User: The target is pre-mRNA-splicing factor CWC24 from Vairimorpha.

Target sequence: MEHKTICTPFNKTGYCKYGDACKYSHIRINTQSLENICPICRLKISSAVFTNCNHEYCKECITESKDALEKCVFCGEETHGIFYKK

Starting minibinder sequence: SNSSPIEIIVVMEITDGKNKKKRIGLMIKEATPEKFEEVAEEAIKEAGEYAEEFAKKVEIAKKLLEKILNS

Modelled complex:
């Protein structure tokens, strides 16, 4: 089966009247990450580091997170354990 | 004051023979290509039996630093 488009009602509100019968992907894109919220600790980032795909994390959280040492939580691109601060 | 210096962090998690997890890595707070090379060479040496795997990550980090500095 081919990859399907995101279900807009579910993406915006977390609700879709078709539930499990929906033909579209039930994924919520978290626009709150654009407000410098760390996806690991869910707190406002105070000491930012960036992945090679330029997504922002807390320095402490990224260096202790097993998941982030492999792949970016936002986009899934490999991090290779490499982070930088500007 | 000058522009902000670039800080590079490379972390690798390893597991010893009894499931003890260790982290090895380097952090350079004022990264230039020259300083990165000096610090990286020492960190690879300290990685011991993991030096080859760590050197691969260091090479990727060097390319990232060059990209950042050329942007």
């Amino acid at each position: 089966m081919e990859h399907k488009t995101i279900c807009t009602p579910f993406n915006k509100t977390g609700y879709c009247k078709y539930g499990d019968a929906c033909k579209y992907s039930h994924i919520r894109i978290n626009t709150q990450s654009l407000e410098n919220i760390c996806p690991i600790c869910r707190l406002k980032i105070s000491s930012a580091v960036f992945t090679n795909c330029n997504h922002e994390y807390c320095k402490e959280c990224i260096t202790e997170s097993k998941d982030a040492l492999e792949k970016c939580v936002f986009c899934g691109e490999e991090t290779h354990g490499i982070f930088y601060k500007k | 004051s000058n522009s902000s210096p670039i800080e590079i962090i490379v972390v690798m998690e390893i597991t010893d023979g009894k499931n003890k997890k260790k982290r090895i890595g380097l952090m350079i707070k004022e990264a230039t290509p020259e300083k990165f090379e000096e610090v990286a060479e020492e960190a690879i040496k300290e990685a011991g039996e993991y030096a080859e795997e760590f050197a691969k990550k260091v090479e990727i980090a060097k390319k990232l630093l060059e990209k950042i500095l050329n942007s």

Expert: All structures and binding effects here are predictions from modelled interfaces, not measurements.

User: The first design edits the binder with P5Y/K57A. P5, in a loop, grazes target K85 and K86, while K57, in helix 2, hydrogen-bonds to the backbone of target H80. What happens?

Expert: It is predicted to bind far worse, with no reliable placement on the target. Losing the H80 bond may contribute, but the two edits cannot be separated. The starting sequence remains the baseline.

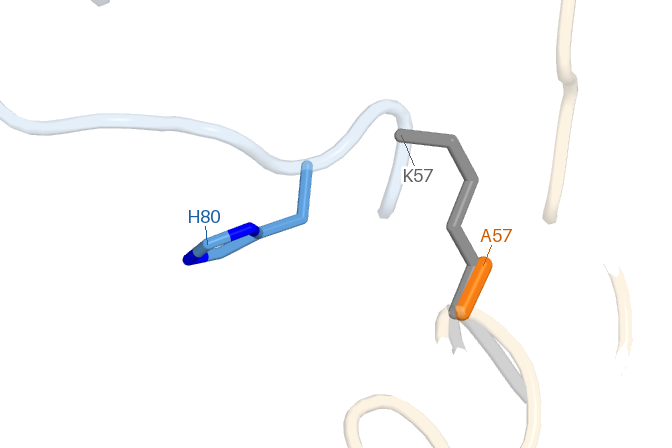
K57A overlaid on the earlier pose near target H80, with the old side chain gray, the new one orange and target residues blue. Here and below, any dashes link polar atoms that lie close in one sampled model; the description keeps to bonds found in a majority of the models.

User: What about K57R alone, replacing the lysine that bonds to the backbone of target H80?

Expert: This design is predicted to bind better and becomes the baseline. R57 keeps that bond, rests against H80 and adds a salt bridge to target E70. Arginine's longer reach and broad charged tip probably let it engage both residues.

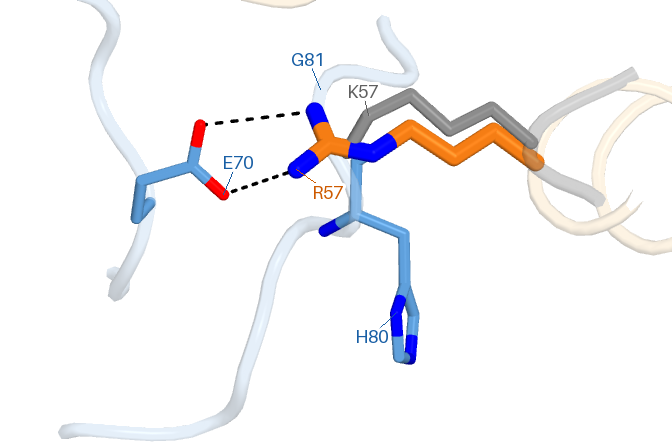
K57R with target E70, H80 and G81.

User: A61, also in helix 2, sits against target I82. How does A61M fare?

Expert: It is predicted to bind worse, so alanine stays. M61 still meets I82, but binder V10 loses its contact with that residue, and binder I9 stops packing against target F83. The extra bulk may nudge strand 1 out of place.

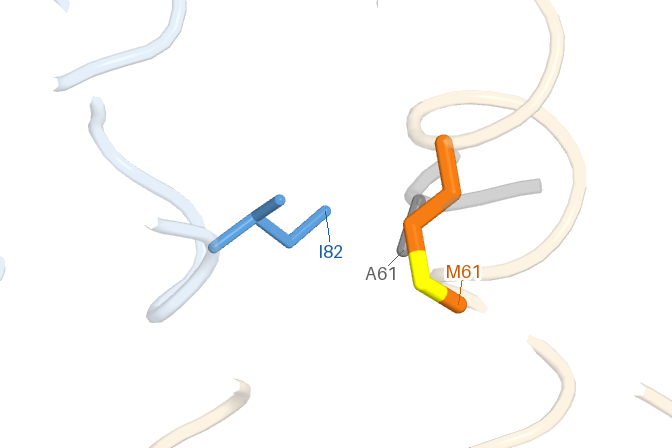
A61M beside target I82.

User: Next is M27E/R57Q. M27, in strand 2, leans on target K59, and R57 engages target E70 and H80.

Expert: The pair is predicted to bind worse and is dropped. E27 forms a salt bridge with K59, while Q57 keeps the H80 backbone bond but loses the packing there and the E70 bridge. Those losses plausibly outweigh the gain, though neither edit is tested alone.

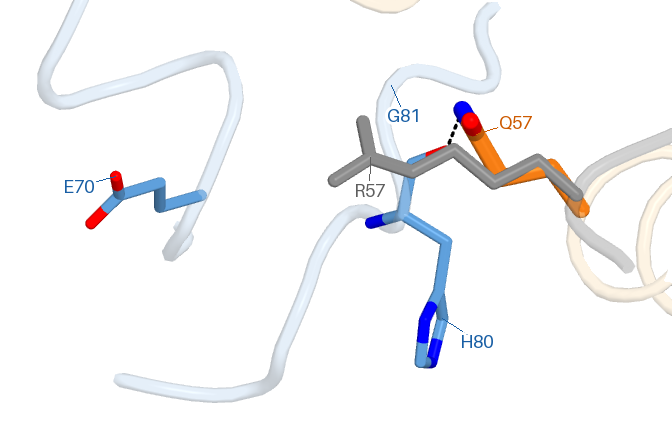
R57Q with target E70, H80 and G81.

User: And E7W/I9D, in strand 1? E7 makes a salt bridge with target K59 and pairs backbones with target K85. I9 touches target K59, T63 and F83, and pairs backbones with F83.

Expert: Predicted binding is far worse, and the baseline stands. No dependable bound arrangement emerges. Removing a salt bridge while putting a charge against a largely nonpolar patch may disrupt the strand pairing, but either edit could be responsible.

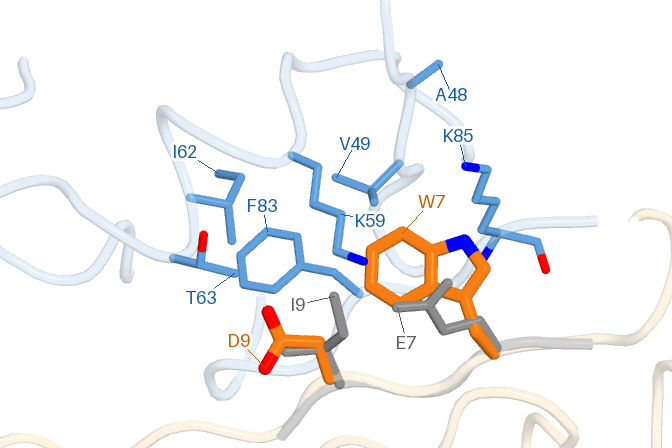
E7W/I9D overlaid on the earlier pose, with target residues including K59, T63, F83 and K85.

User: I68, near the end of helix 2, lies against target Y84. What does I68L do?

Expert: The design is predicted to bind better, so L68 joins R57 in the baseline. Leucine touches the same tyrosine, and the contacts alone do not explain the gain. Its different branching may suit the ring or the helix better.

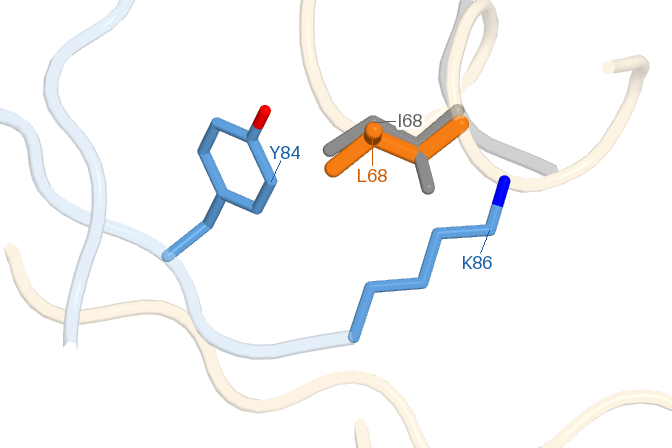
I68L with target Y84 and K86.

User: How about I9Y, where isoleucine touches target K59, T63 and F83?

Expert: Tyrosine gives worse predicted binding, and I9 stays. Y9 retains the F83 backbone bond, contacts F83 and K59, and hydrogen-bonds to K59. However, binder E7 loses its salt bridge to that lysine, suggesting that the larger side chain competes for it.

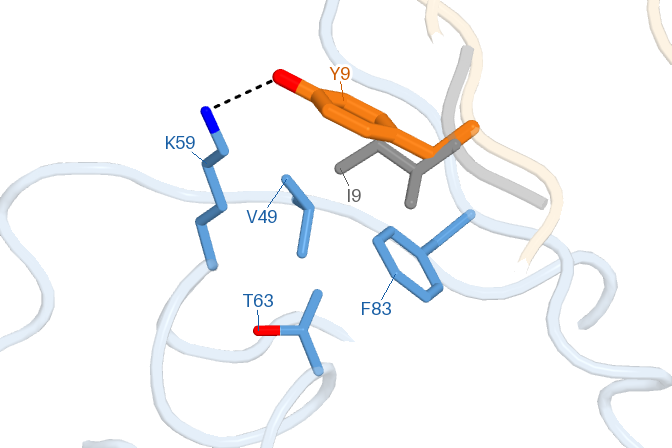
I9Y among target V49, K59, T63 and F83.

User: Consider V11L/E13D, both in strand 1. V11 touches target G81 and pairs with its backbone, while E13 sits near the like charge of target D67.

Expert: This design is predicted to bind better, and both edits enter the baseline. L11 keeps the backbone bond and reaches target I62. D13 remains near D67 but now touches target A68 and hydrogen-bonds to its backbone. The gain could come from leucine's reach, the shorter acid's fit against the target loop, or both.

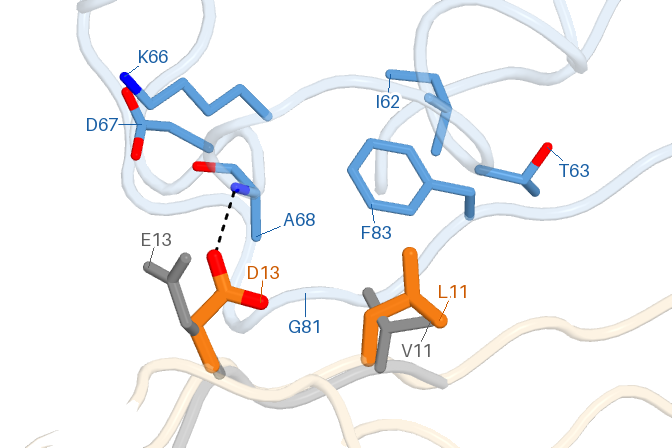
V11L/E13D with target residues including I62, D67, A68 and G81.

User: R23, in strand 2, now hydrogen-bonds to the backbones of target T63 and S65 and touches A68. What comes of R23M?

Expert: It is predicted to bind far worse and is not kept. M23 settles against target T63 and L69 without those hydrogen bonds, and binder D13 loses its hold on target A68. A nonpolar side chain may rearrange this polar corner of the interface.

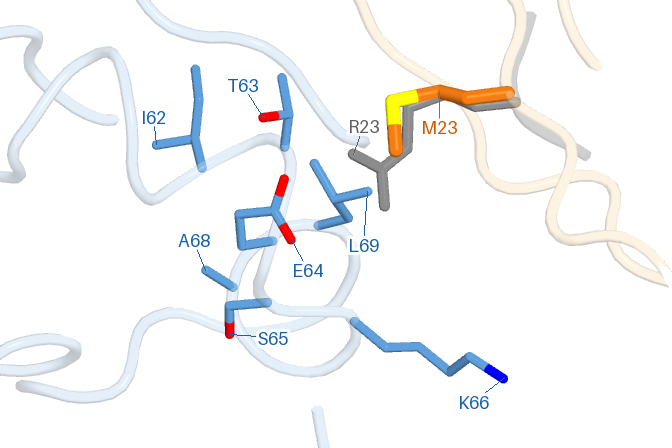
R23M with target residues including T63, S65, A68 and L69.

User: L11 contacts target I62 and pairs backbones with target G81. What about L11I?

Expert: Predicted binding is about the same, so the baseline keeps leucine. I11 preserves the backbone bond and trades I62 for target A68, G81 and F83. The two ways of packing appear comparable.

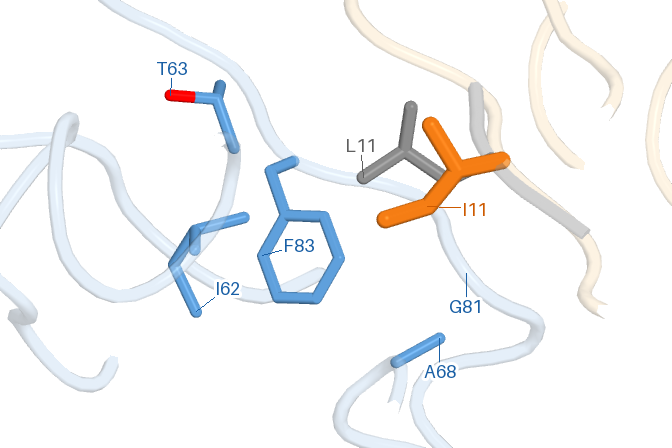
L11I with target I62, T63, A68, G81 and F83.

User: And P5G, at the loop proline that only brushes target K85 and K86?

Expert: It is predicted to bind about as well, and P5 stays. Glycine makes the same glancing approach, suggesting that this position adds little to the interface.

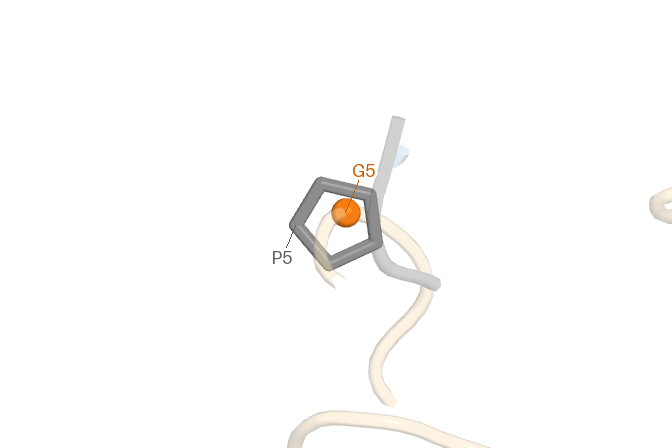
P5G, with no target residue near enough to draw.

User: R57 has its salt bridge to target E70, plus packing and a backbone bond at target H80. How does R57A fare?

Expert: This design is predicted to bind far worse, so arginine remains. A57 only skims target H80 and I82, and a methyl group can supply neither polar interaction. This suggests that alanine here also contributes to the result for P5Y/K57A.

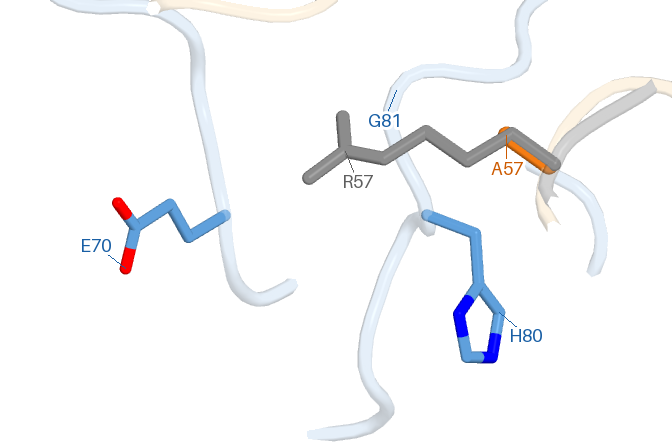
R57A with target E70, H80 and G81.

User: L64, in helix 2, rests on target Y84. What happens with L64S?

Expert: Binding is predicted to be far worse, and the edit is discarded. S64 still touches Y84 and even hydrogen-bonds to it, but binder I9 loses its packing against target F83. A small polar group is probably a poor substitute for hydrophobic bulk here.

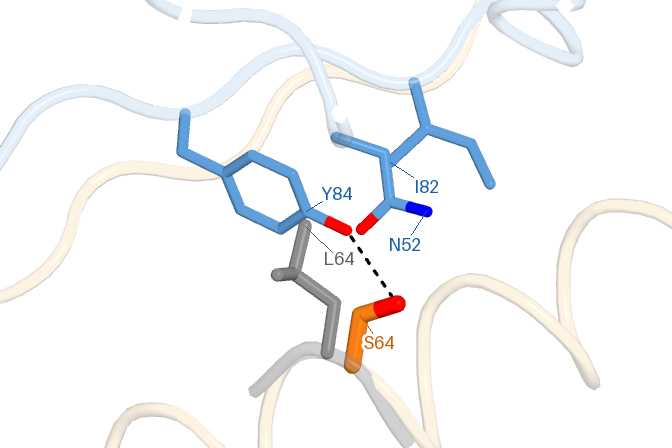
L64S with target N52, I82 and Y84.

User: What about L64V, at that same leucine against target Y84?

Expert: Predicted binding is essentially unchanged, and L64 stays in the baseline. V64 contacts target N52 instead of Y84. Set beside serine, this suggests that nonpolar character matters more at this position than touching the tyrosine itself.

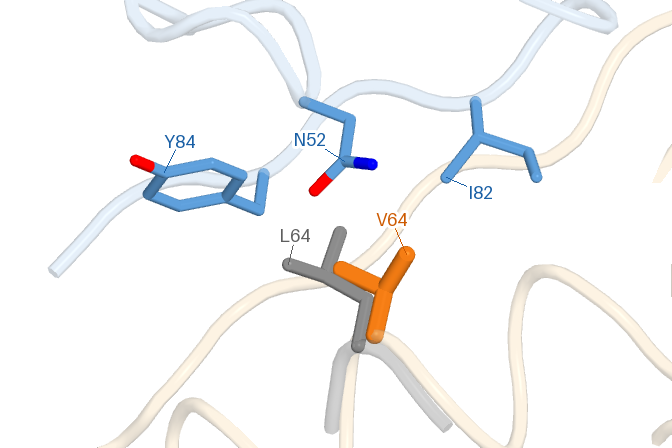
L64V with target N52, I82 and Y84.

User: Now take K21Q/R23H, in strand 2. K21 bonds to the backbone of target K66 and forms a salt bridge with target D67. R23 bonds to the backbones of target T63 and S65 and touches A68.

Expert: The design is predicted to bind worse, so neither edit carries forward. Q21 scarcely reaches K66 and D67, and H23 keeps only the S65 bond. Giving up positive charge near target D67 and binder D13 may be the cost, though each edit's share is unknown.

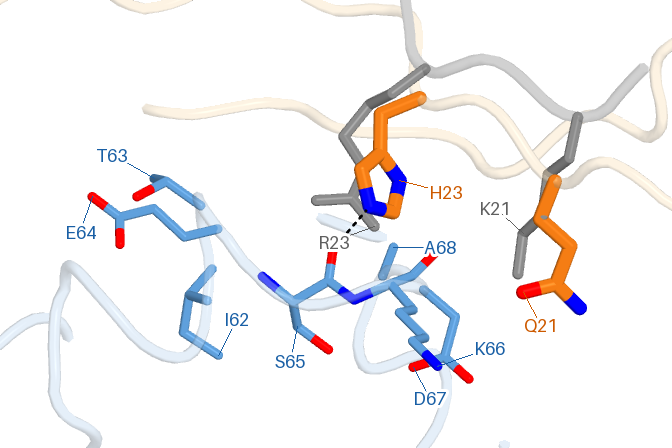
K21Q/R23H with target residues including T63, S65, K66 and D67.

User: How does I9H/L64V do? I9 lies against target F83 and pairs with its backbone, and L64 touches target Y84.

Expert: It is predicted to bind worse, leaving the baseline as it is. H9 keeps the backbone bond but loses the F83 packing, while V64 again meets target N52. Since L64V alone changes little, the more polar histidine is the likely cause.

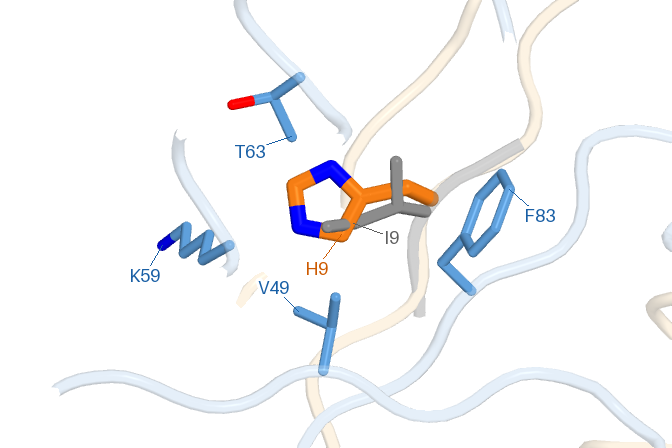
I9H among target V49, K59, T63 and F83.

User: What about R23Q, replacing the arginine that bonds to the backbones of target T63 and S65 and touches A68?

Expert: It is predicted to bind about equally well, and R23 is retained. Q23 makes only faint contact with target T63 and the loop from S65 to A68, so arginine's hydrogen bonds appear dispensable. Binder D13 keeps its A68 contacts here, which suggests that the R23M penalty comes from methionine disturbing its surroundings.

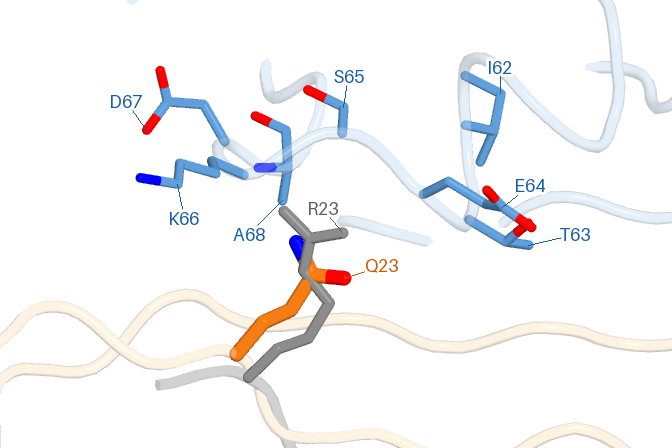
R23Q with the target stretch from I62 to A68.

User: And K21D, where lysine bonds to the backbone of target K66 and bridges to target D67?

Expert: Worse binding is predicted, so lysine stays. D21 has no lasting contact with the target, and binder R23 no longer rests on target A68. Aspartate is probably too short, and its charge would repel D67.

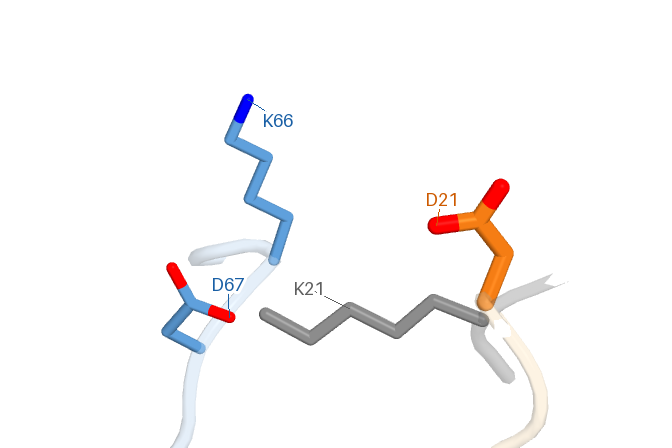
K21D with target K66 and D67.

User: Which design is best overall?

Expert: The baseline carrying V11L/E13D/K57R/I68L. It is predicted to bind far better than the start, with a confidently modelled interface.

Final sequence: SNSSPIEIIVLMDITDGKNKKKRIGLMIKEATPEKFEEVAEEAIKEAGEYAEEFAKRVEIAKKLLEKLLNS

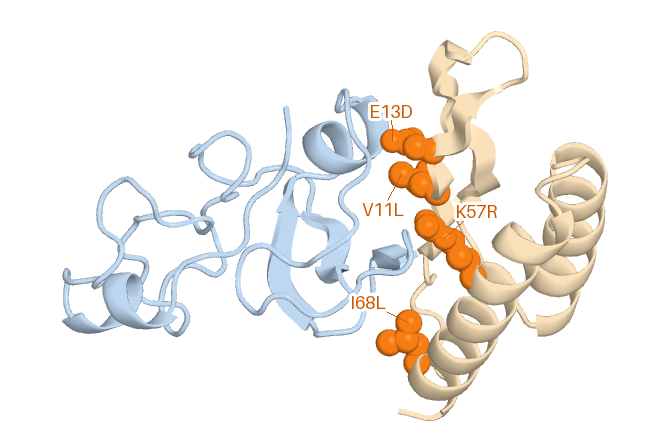
The whole final complex, with the target pale blue, the binder pale orange and side chains that differ from the start as orange spheres.

User: What does this target want from a binder?

Expert: The predictions favor a binder strand whose positions 7, 9 and 11 pair backbones with target K85, F83 and G81. Along it, E7 supplies an acid for target K59, and position 9 prefers isoleucine to tyrosine and probably to histidine. Position 11 accepts leucine or isoleucine, alongside D13 bonding to target A68.

On binder helix 2, they favor arginine at 57, spanning target E70 and H80, and a nonpolar face over target I82 and Y84. That face has I60, a small alanine at 61, leucine or valine at 64, and leucine at 68. On strand 2, they favor lysine at 21 for target D67 and a long polar residue, arginine or glutamine, at 23.

The largest predicted penalties from single binder edits come from alanine at 57, serine at 64 and methionine at 23. Extra bulk at 61, an acid at 21 and the combination E7W/I9D are also disfavored.